# Substitutions in a minibinder against a UPF0033 domain protein

The target is a UPF0033 domain-containing protein from Sphingomonadaceae.

Target sequence: MVSGVVRIDARGMRCPWPAVRLAKALRGGATSVTVIADDPQAPTELASVATAANAKMEIVLDEVYPTFVVTLR

Starting binder sequence: SDEEFERISETLLRVMLAAAGASGDDLERYVSVGRRNPEAWLAIFDRGEDEAEKVTSPAEQDELAKRTAKEIIRLIKELQ

Here is the predicted structure of the unmutated complex.
């Protein structure tokens, strides 16, 4: 995927690593990041990073795995 | 923006230290010191994340998080 839109497959990763990956993508200039994460703590930590970035976090309802879309603005 | 970078960096520090068991006054003290030089411990995050992608065991990922947090705390103590 070109710069600006990034997908992160964080299935099997434990806290805090999915949040670290999201933050790394946002620092790198991504404007929309889709994260797949199955750690029970991931939603809380991903939300914290999204809030810090002044970004919107949405949960994708029709996916088999928990999927979060974080979009700047 | 520089402000967003700083907020994201501080959030990562809080998340990492909390995962390693820091809370309350200790957490806030470490965050306060770390705020002054975020680039130093961000490099520690980057190395830790690279390794986390290579290990498949939850126990190894948890141990890696603890080691990474210990490195960051050691750096913060040197800054005090």
């Amino acid at each position: 995927m070109v710069s600006g839109v990034v997908r992160i497959d964080a299935r099997g990763m434990r806290c805090p690593w999915p949040a670290v990956r999201l933050a790394k993508a946002l620092r790198g200039g991504a404007t929309s990041v889709t994260v797949i994460a199955d750690d029970p703590q991931a939603p809380t930590e991903l939300a914290s990073v999204a809030t810090a970035a002044n970004a919107k976090m949405e949960i994708v309802l029709d996916e088999v795995y928990p999927t979060f879309v974080v979009t700047l603005r | 923006s520089d402000e967003e970078f700083e907020r994201i960096s501080e959030t990562l520090l809080r998340v990492m230290l909390a995962a390693a068991g820091a809370s309350g006054d200790d957490l806030e003290r470490y965050v306060s010191v770390g705020r002054r030089n975020p680039e130093a411990w961000l490099a520690i995050f980057d190395r830790g994340e690279d390794e986390a992608e290579k290990v498949t065991s939850p126990a190894e990922q948890d141990e890696l998080a603890k080691r990474t947090a210990k490195e960051i705390i050691r750096l913060i103590k040197e800054l005090q």

All structures and changes in binding described here come from computation, not from measurement.

Round 1. The binder's Asp62, on helix 4, forms a salt bridge with Arg14 in a target loop, and the substitution is Asp62His. Computed binding is essentially unchanged, so the parent sequence stays. The histidine holds no steady contact, which suggests that the salt bridge contributes little.

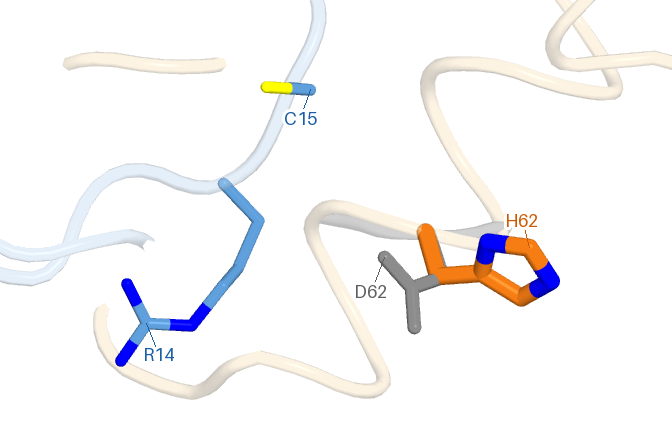
Asp62His beside target Arg14 and Cys15, with the old side chain gray, the new one orange and target residues blue. Throughout, dashed lines are the polar contacts of just the one model drawn; some don't hold up in repeat predictions, and the text doesn't count them.

Round 2. Leu42Lys replaces a helix 3 leucine that only grazes target Arg27. The prediction is level with the parent sequence, and the lysine is not kept. It finds no lasting partner, and the binder's Glu49 and Gln61 lose contacts with target Trp17 and Gly12, respectively, at no evident cost.

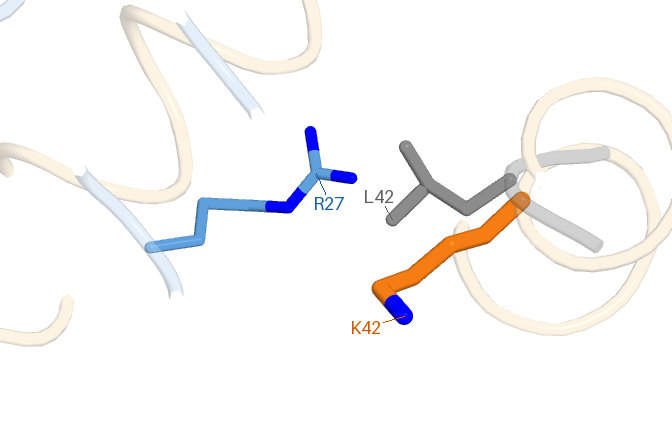
Leu42Lys near target Arg27.

Round 3. Glu4Arg alters a helix 1 residue that brushes target Ala52, Ala53 and Asn54. This design comes out ahead in the prediction and becomes the parent sequence. Arg4 donates a hydrogen bond to the backbone of target Ala53 and lies against that residue and Leu72. Its greater length probably lets it cover nonpolar surface that glutamate leaves unused.

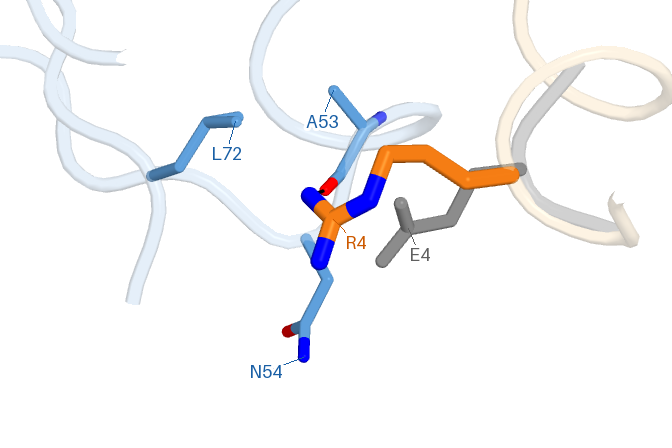
Glu4Arg with target Ala53, Asn54 and Leu72.

Round 4. Glu49Leu + Glu53Leu removes two acids from helix 3. Glu49 rests on target Trp17, Val20 and Arg21 and pairs with the charges of Arg21 and Lys24, while Glu53 also pairs with Arg21. The predicted effect is positive, and both leucines are carried forward. Leu49 keeps the same packing partners, Leu53 meets target Met13 and Arg21, and the binder's Asp46 switches its salt bridge from Arg27 to Lys24. This patch seems to reward nonpolar cover more than charge pairing, though neither leucine can be credited separately.

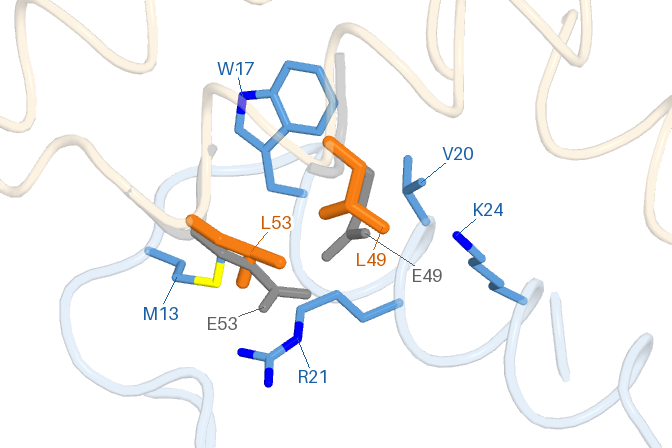
Glu49Leu + Glu53Leu against target Met13, Trp17, Val20, Arg21 and Lys24.

Round 5. Arg4Asn shortens the side chain that reaches target Ala53 and Leu72. Computed binding goes down, and Arg4 stays. Asparagine only skims target Ala52 and Ala53, apparently too short to keep either the hydrogen bond or the Leu72 contact.

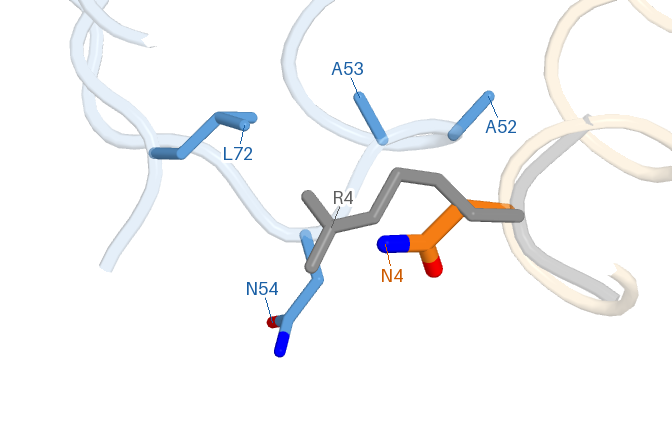
Arg4Asn with target Ala52, Ala53, Asn54 and Leu72.

Round 6. Ile8Phe + Leu49Val + Leu64His touches three helices. Ile8 sits among target Ala23, Arg27, Ala52 and Ala53, Leu49 covers Trp17, Val20 and Arg21, and Leu64 also leans on Trp17. By the model, the variant is far less likely to bind, and it is discarded. No reliable bound arrangement emerges, so there are no new contacts to read and no way to divide the blame here.

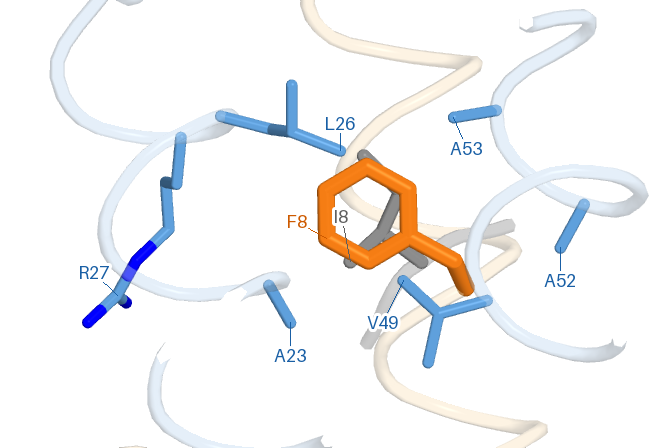
The Ile8Phe substitution among target Ala23, Leu26, Arg27, Val49, Ala52 and Ala53.

Round 7. In Leu12Phe + Ala52Gly, the binder's Leu12 starts out against target Val20 and Ala23, and its Ala52 against target Trp17. The pair underperforms badly in silico and is dropped. Again the model cannot place the binder with confidence. Phenylalanine may crowd the target helix, and glycine may weaken helix 3 while uncovering Trp17, but either could be responsible.

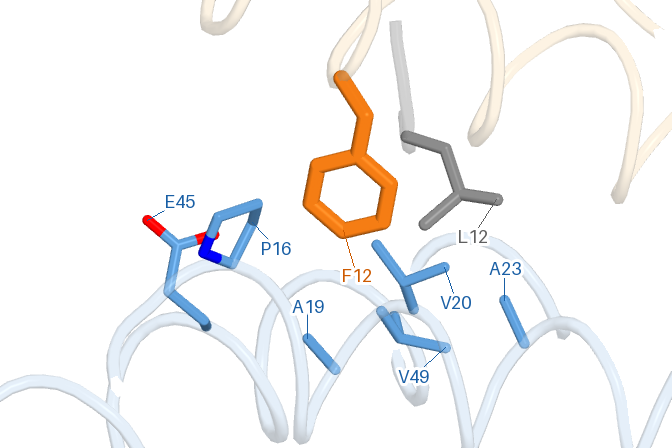
The Leu12Phe substitution near target Pro16, Ala19, Val20 and Ala23.

Round 8. Ile8Phe now comes alone, enlarging the residue that faces target Ala23, Arg27, Ala52 and Ala53. It falls far behind in the prediction, so isoleucine remains. The ring keeps those neighbors and adds Leu26, but the binder's Thr11 loses target Val49, and Asp46 swings from Lys24 back to Arg27. The likely reading is that the ring is too bulky to let helix 1 seat properly. This substitution could by itself account for much of the loss in round 6.

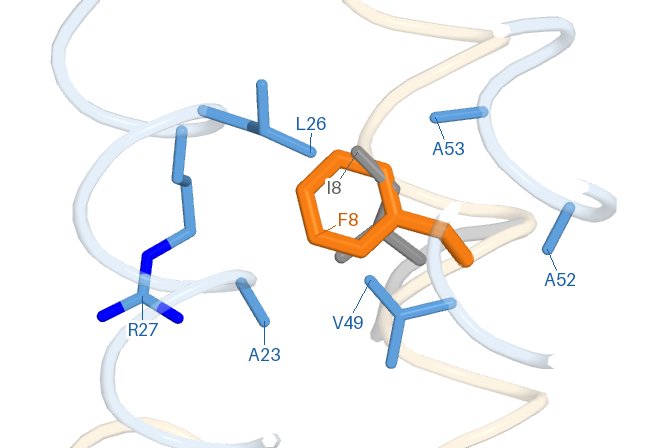
Ile8Phe with target Ala23, Leu26, Arg27, Val49, Ala52 and Ala53.

Round 9. Arg7Tyr + Ile8Trp replaces that same isoleucine along with Arg7, which lies on target Ala52 and hydrogen bonds to its backbone. The predicted effect is strongly negative, and the parent sequence stands. Tyr7 still touches Ala52 but without the hydrogen bond, Trp8 reaches Leu26 but leaves Ala23, and the binder's Arg4 loses its Ala53 hydrogen bond and its Leu72 contact. Excess bulk at position 8 would fit round 8, although the tyrosine may share the cost.

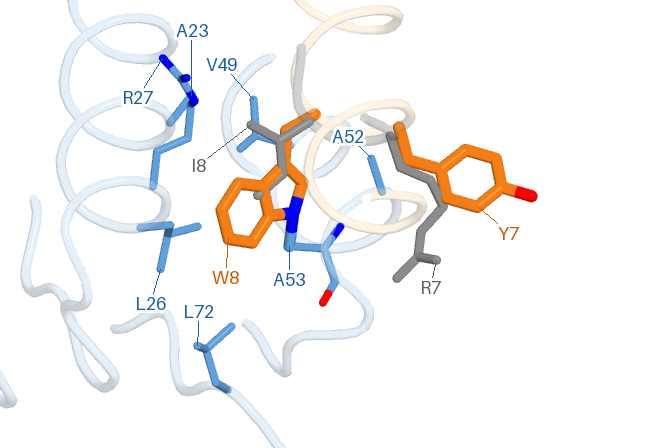
Arg7Tyr + Ile8Trp near target Ala23, Leu26, Arg27, Ala52, Ala53 and Leu72.

Round 10. Arg4Ala trims the residue lying across target Ala53 and Leu72 to a methyl group. The design is less likely to bind, by the model, and is set aside. Alanine makes no persistent contact, so, as with asparagine, lack of reach is the probable cause.

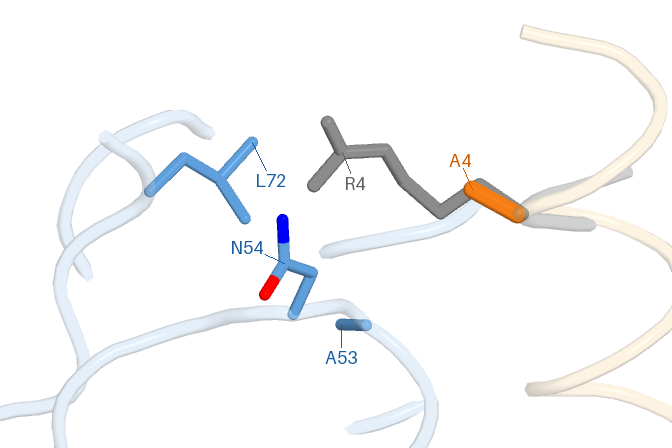
Arg4Ala with target Ala53, Asn54 and Leu72.

Round 11. Val15Ile adds a carbon to a helix 1 residue that touches target Pro16 and Glu45. Computed binding goes up, giving a new parent sequence. Ile15 holds steady contact only with Glu45, so the contacts do not explain the gain. A snugger fit or isoleucine's greater helix propensity might contribute.

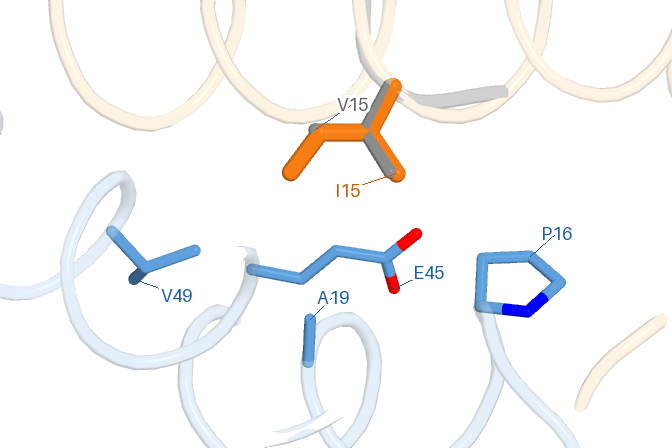
Val15Ile among target Pro16, Ala19, Glu45 and Val49.

Round 12. Arg4Phe + Phe5Trp changes adjacent helix 1 residues. In the current model Arg4 rests on target Ala53 and Leu72 without its earlier hydrogen bond, and Phe5 rests on Arg27. The predicted effect is neutral, and neither substitution is adopted. Phe4 preserves the arginine's contacts and Trp5 adds target Leu26, while the binder's Ile8 and Leu12 come away from Ala23. Reach may matter more than charge at position 4, though the two substitutions could offset each other.

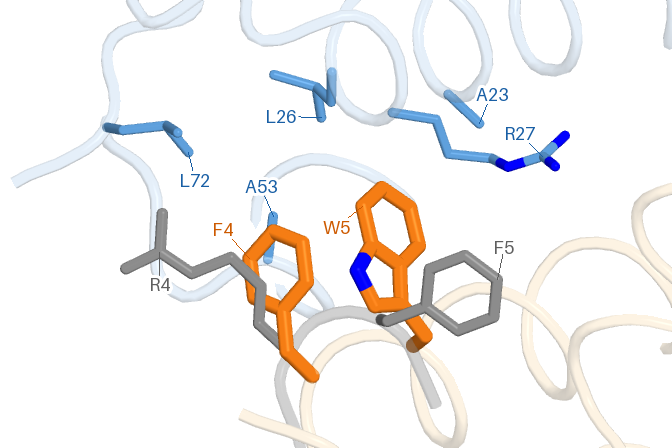
Arg4Phe + Phe5Trp with target Ala23, Leu26, Arg27, Ala53 and Leu72.

Round 13. Arg4Glu + Leu49Glu restores two starting residues, replacing the arginine on target Ala53 and Leu72 and the leucine on Trp17, Val20 and Arg21. Computed binding drops sharply, and the parent sequence is retained. Glu4 hardly meets Ala53, while Glu49 keeps the packing partners and regains a salt bridge with Lys24. Round 3 already shows glutamate to be the poorer choice at position 4, and the cost of partly burying a charge at 49 may add to the loss.

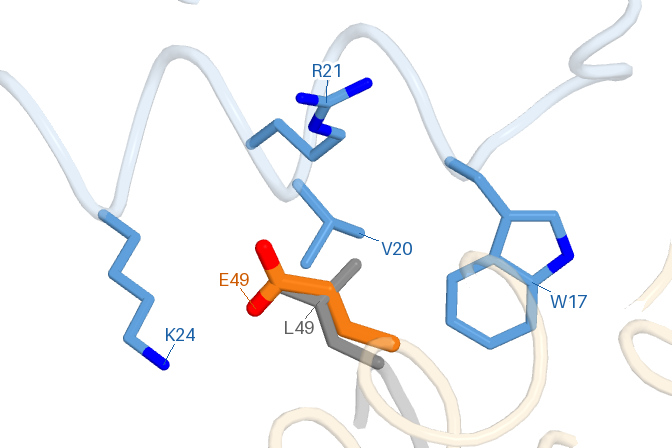
The Leu49Glu substitution against target Trp17, Val20, Arg21 and Lys24.

Round 14. Asp62His returns in the newer background, where the aspartate both touches target Arg14 and pairs with its charge. The variant performs about as well as the parent sequence in silico and is not taken up. Histidine stays against Arg14 without the salt bridge, which again looks dispensable.

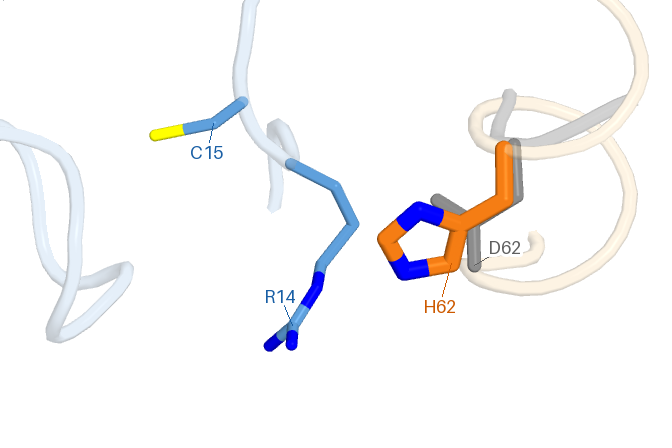
Asp62His beside target Arg14 and Cys15.

Round 15. Glu10Leu + Phe45Leu combines a helix 1 residue that has no stable target contact with a helix 3 residue that sits on target Val20. The pair outperforms the parent sequence in silico and replaces it. Leu10 remains clear of the target and Leu45 still meets Val20, so the contacts offer no explanation. Better packing or helix stability within the binder is possible, from either substitution.

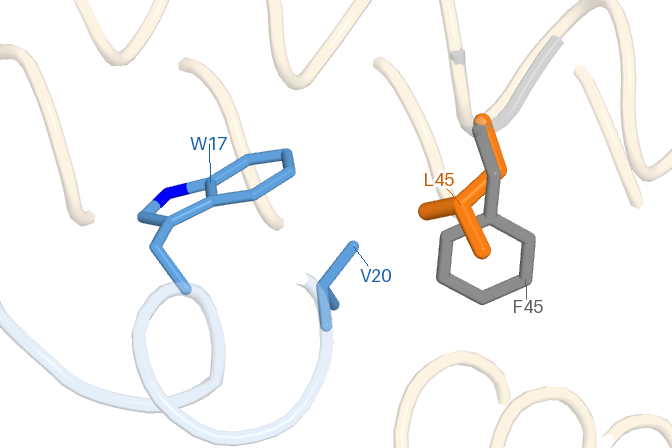
The Phe45Leu substitution near target Trp17 and Val20.

Round 16. Leu12Thr + Pro58Ala + Asp62His alters the leucine on target Val20 and Ala23 and two helix 4 residues that contact target Arg14. The model makes this design more likely to bind, and all three substitutions are kept. Thr12 retains Ala23 but not Val20, and Ala58 and His62 both lie against Arg14. The binder's Ile8 trades target Ala52 for Leu26, while Thr11 picks up Ala52, hinting that helix 1 settles differently. Since Asp62His alone was neutral twice, the gain more plausibly involves Thr12 or Ala58, but neither is tested separately.

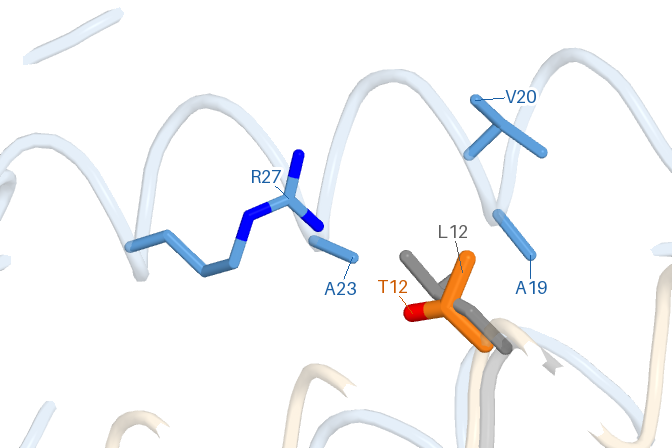
The Leu12Thr substitution with target Ala19, Val20, Ala23 and Arg27.

The design from round 16 is the best overall, far ahead of the start in the prediction and with a confidently modelled interface. It carries Glu4Arg + Glu10Leu + Leu12Thr + Val15Ile + Phe45Leu + Glu49Leu + Glu53Leu + Pro58Ala + Asp62His.

Final binder sequence: SDERFERISLTTLRIMLAAAGASGDDLERYVSVGRRNPEAWLAILDRGLDEALKVTSAAEQHELAKRTAKEIIRLIKELQ

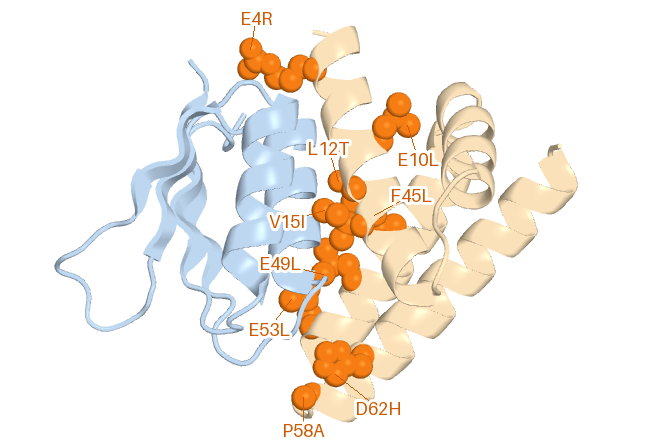
The final complex, with the target pale blue, the binder pale orange and the side chains that differ from the start as orange spheres.

For this target, the predictions favor closely fitted, largely nonpolar side chains. On binder helix 1, position 4 needs the reach to cover target Ala53 and Leu72: arginine serves, and phenylalanine is tolerated alongside Trp5. Position 8 prefers isoleucine to an aromatic ring beside target Ala23 and Ala53, and position 15 prefers isoleucine to valine near target Glu45. Arg7, bonded to the backbone of target Ala52, and the small Thr12 complete this face in the best design, though neither is tested alone.

On helices 3 and 4, the predictions favor leucines at 49 and 53, as a pair, over target Met13, Trp17, Val20 and Arg21. The binder's Ala52, Leu64, Ala65 and Thr68 surround Trp17, and Gln61 hydrogen bonds to the target backbone at Arg14 and Trp17, contacts that persist but whose individual worth is unknown. Position 62 accepts aspartate or histidine. The modelled results argue against aromatic bulk at 8, short or acidic residues at 4, phenylalanine at 12 combined with glycine at 52, and giving up nonpolar cover near Trp17 for the sake of salt bridges.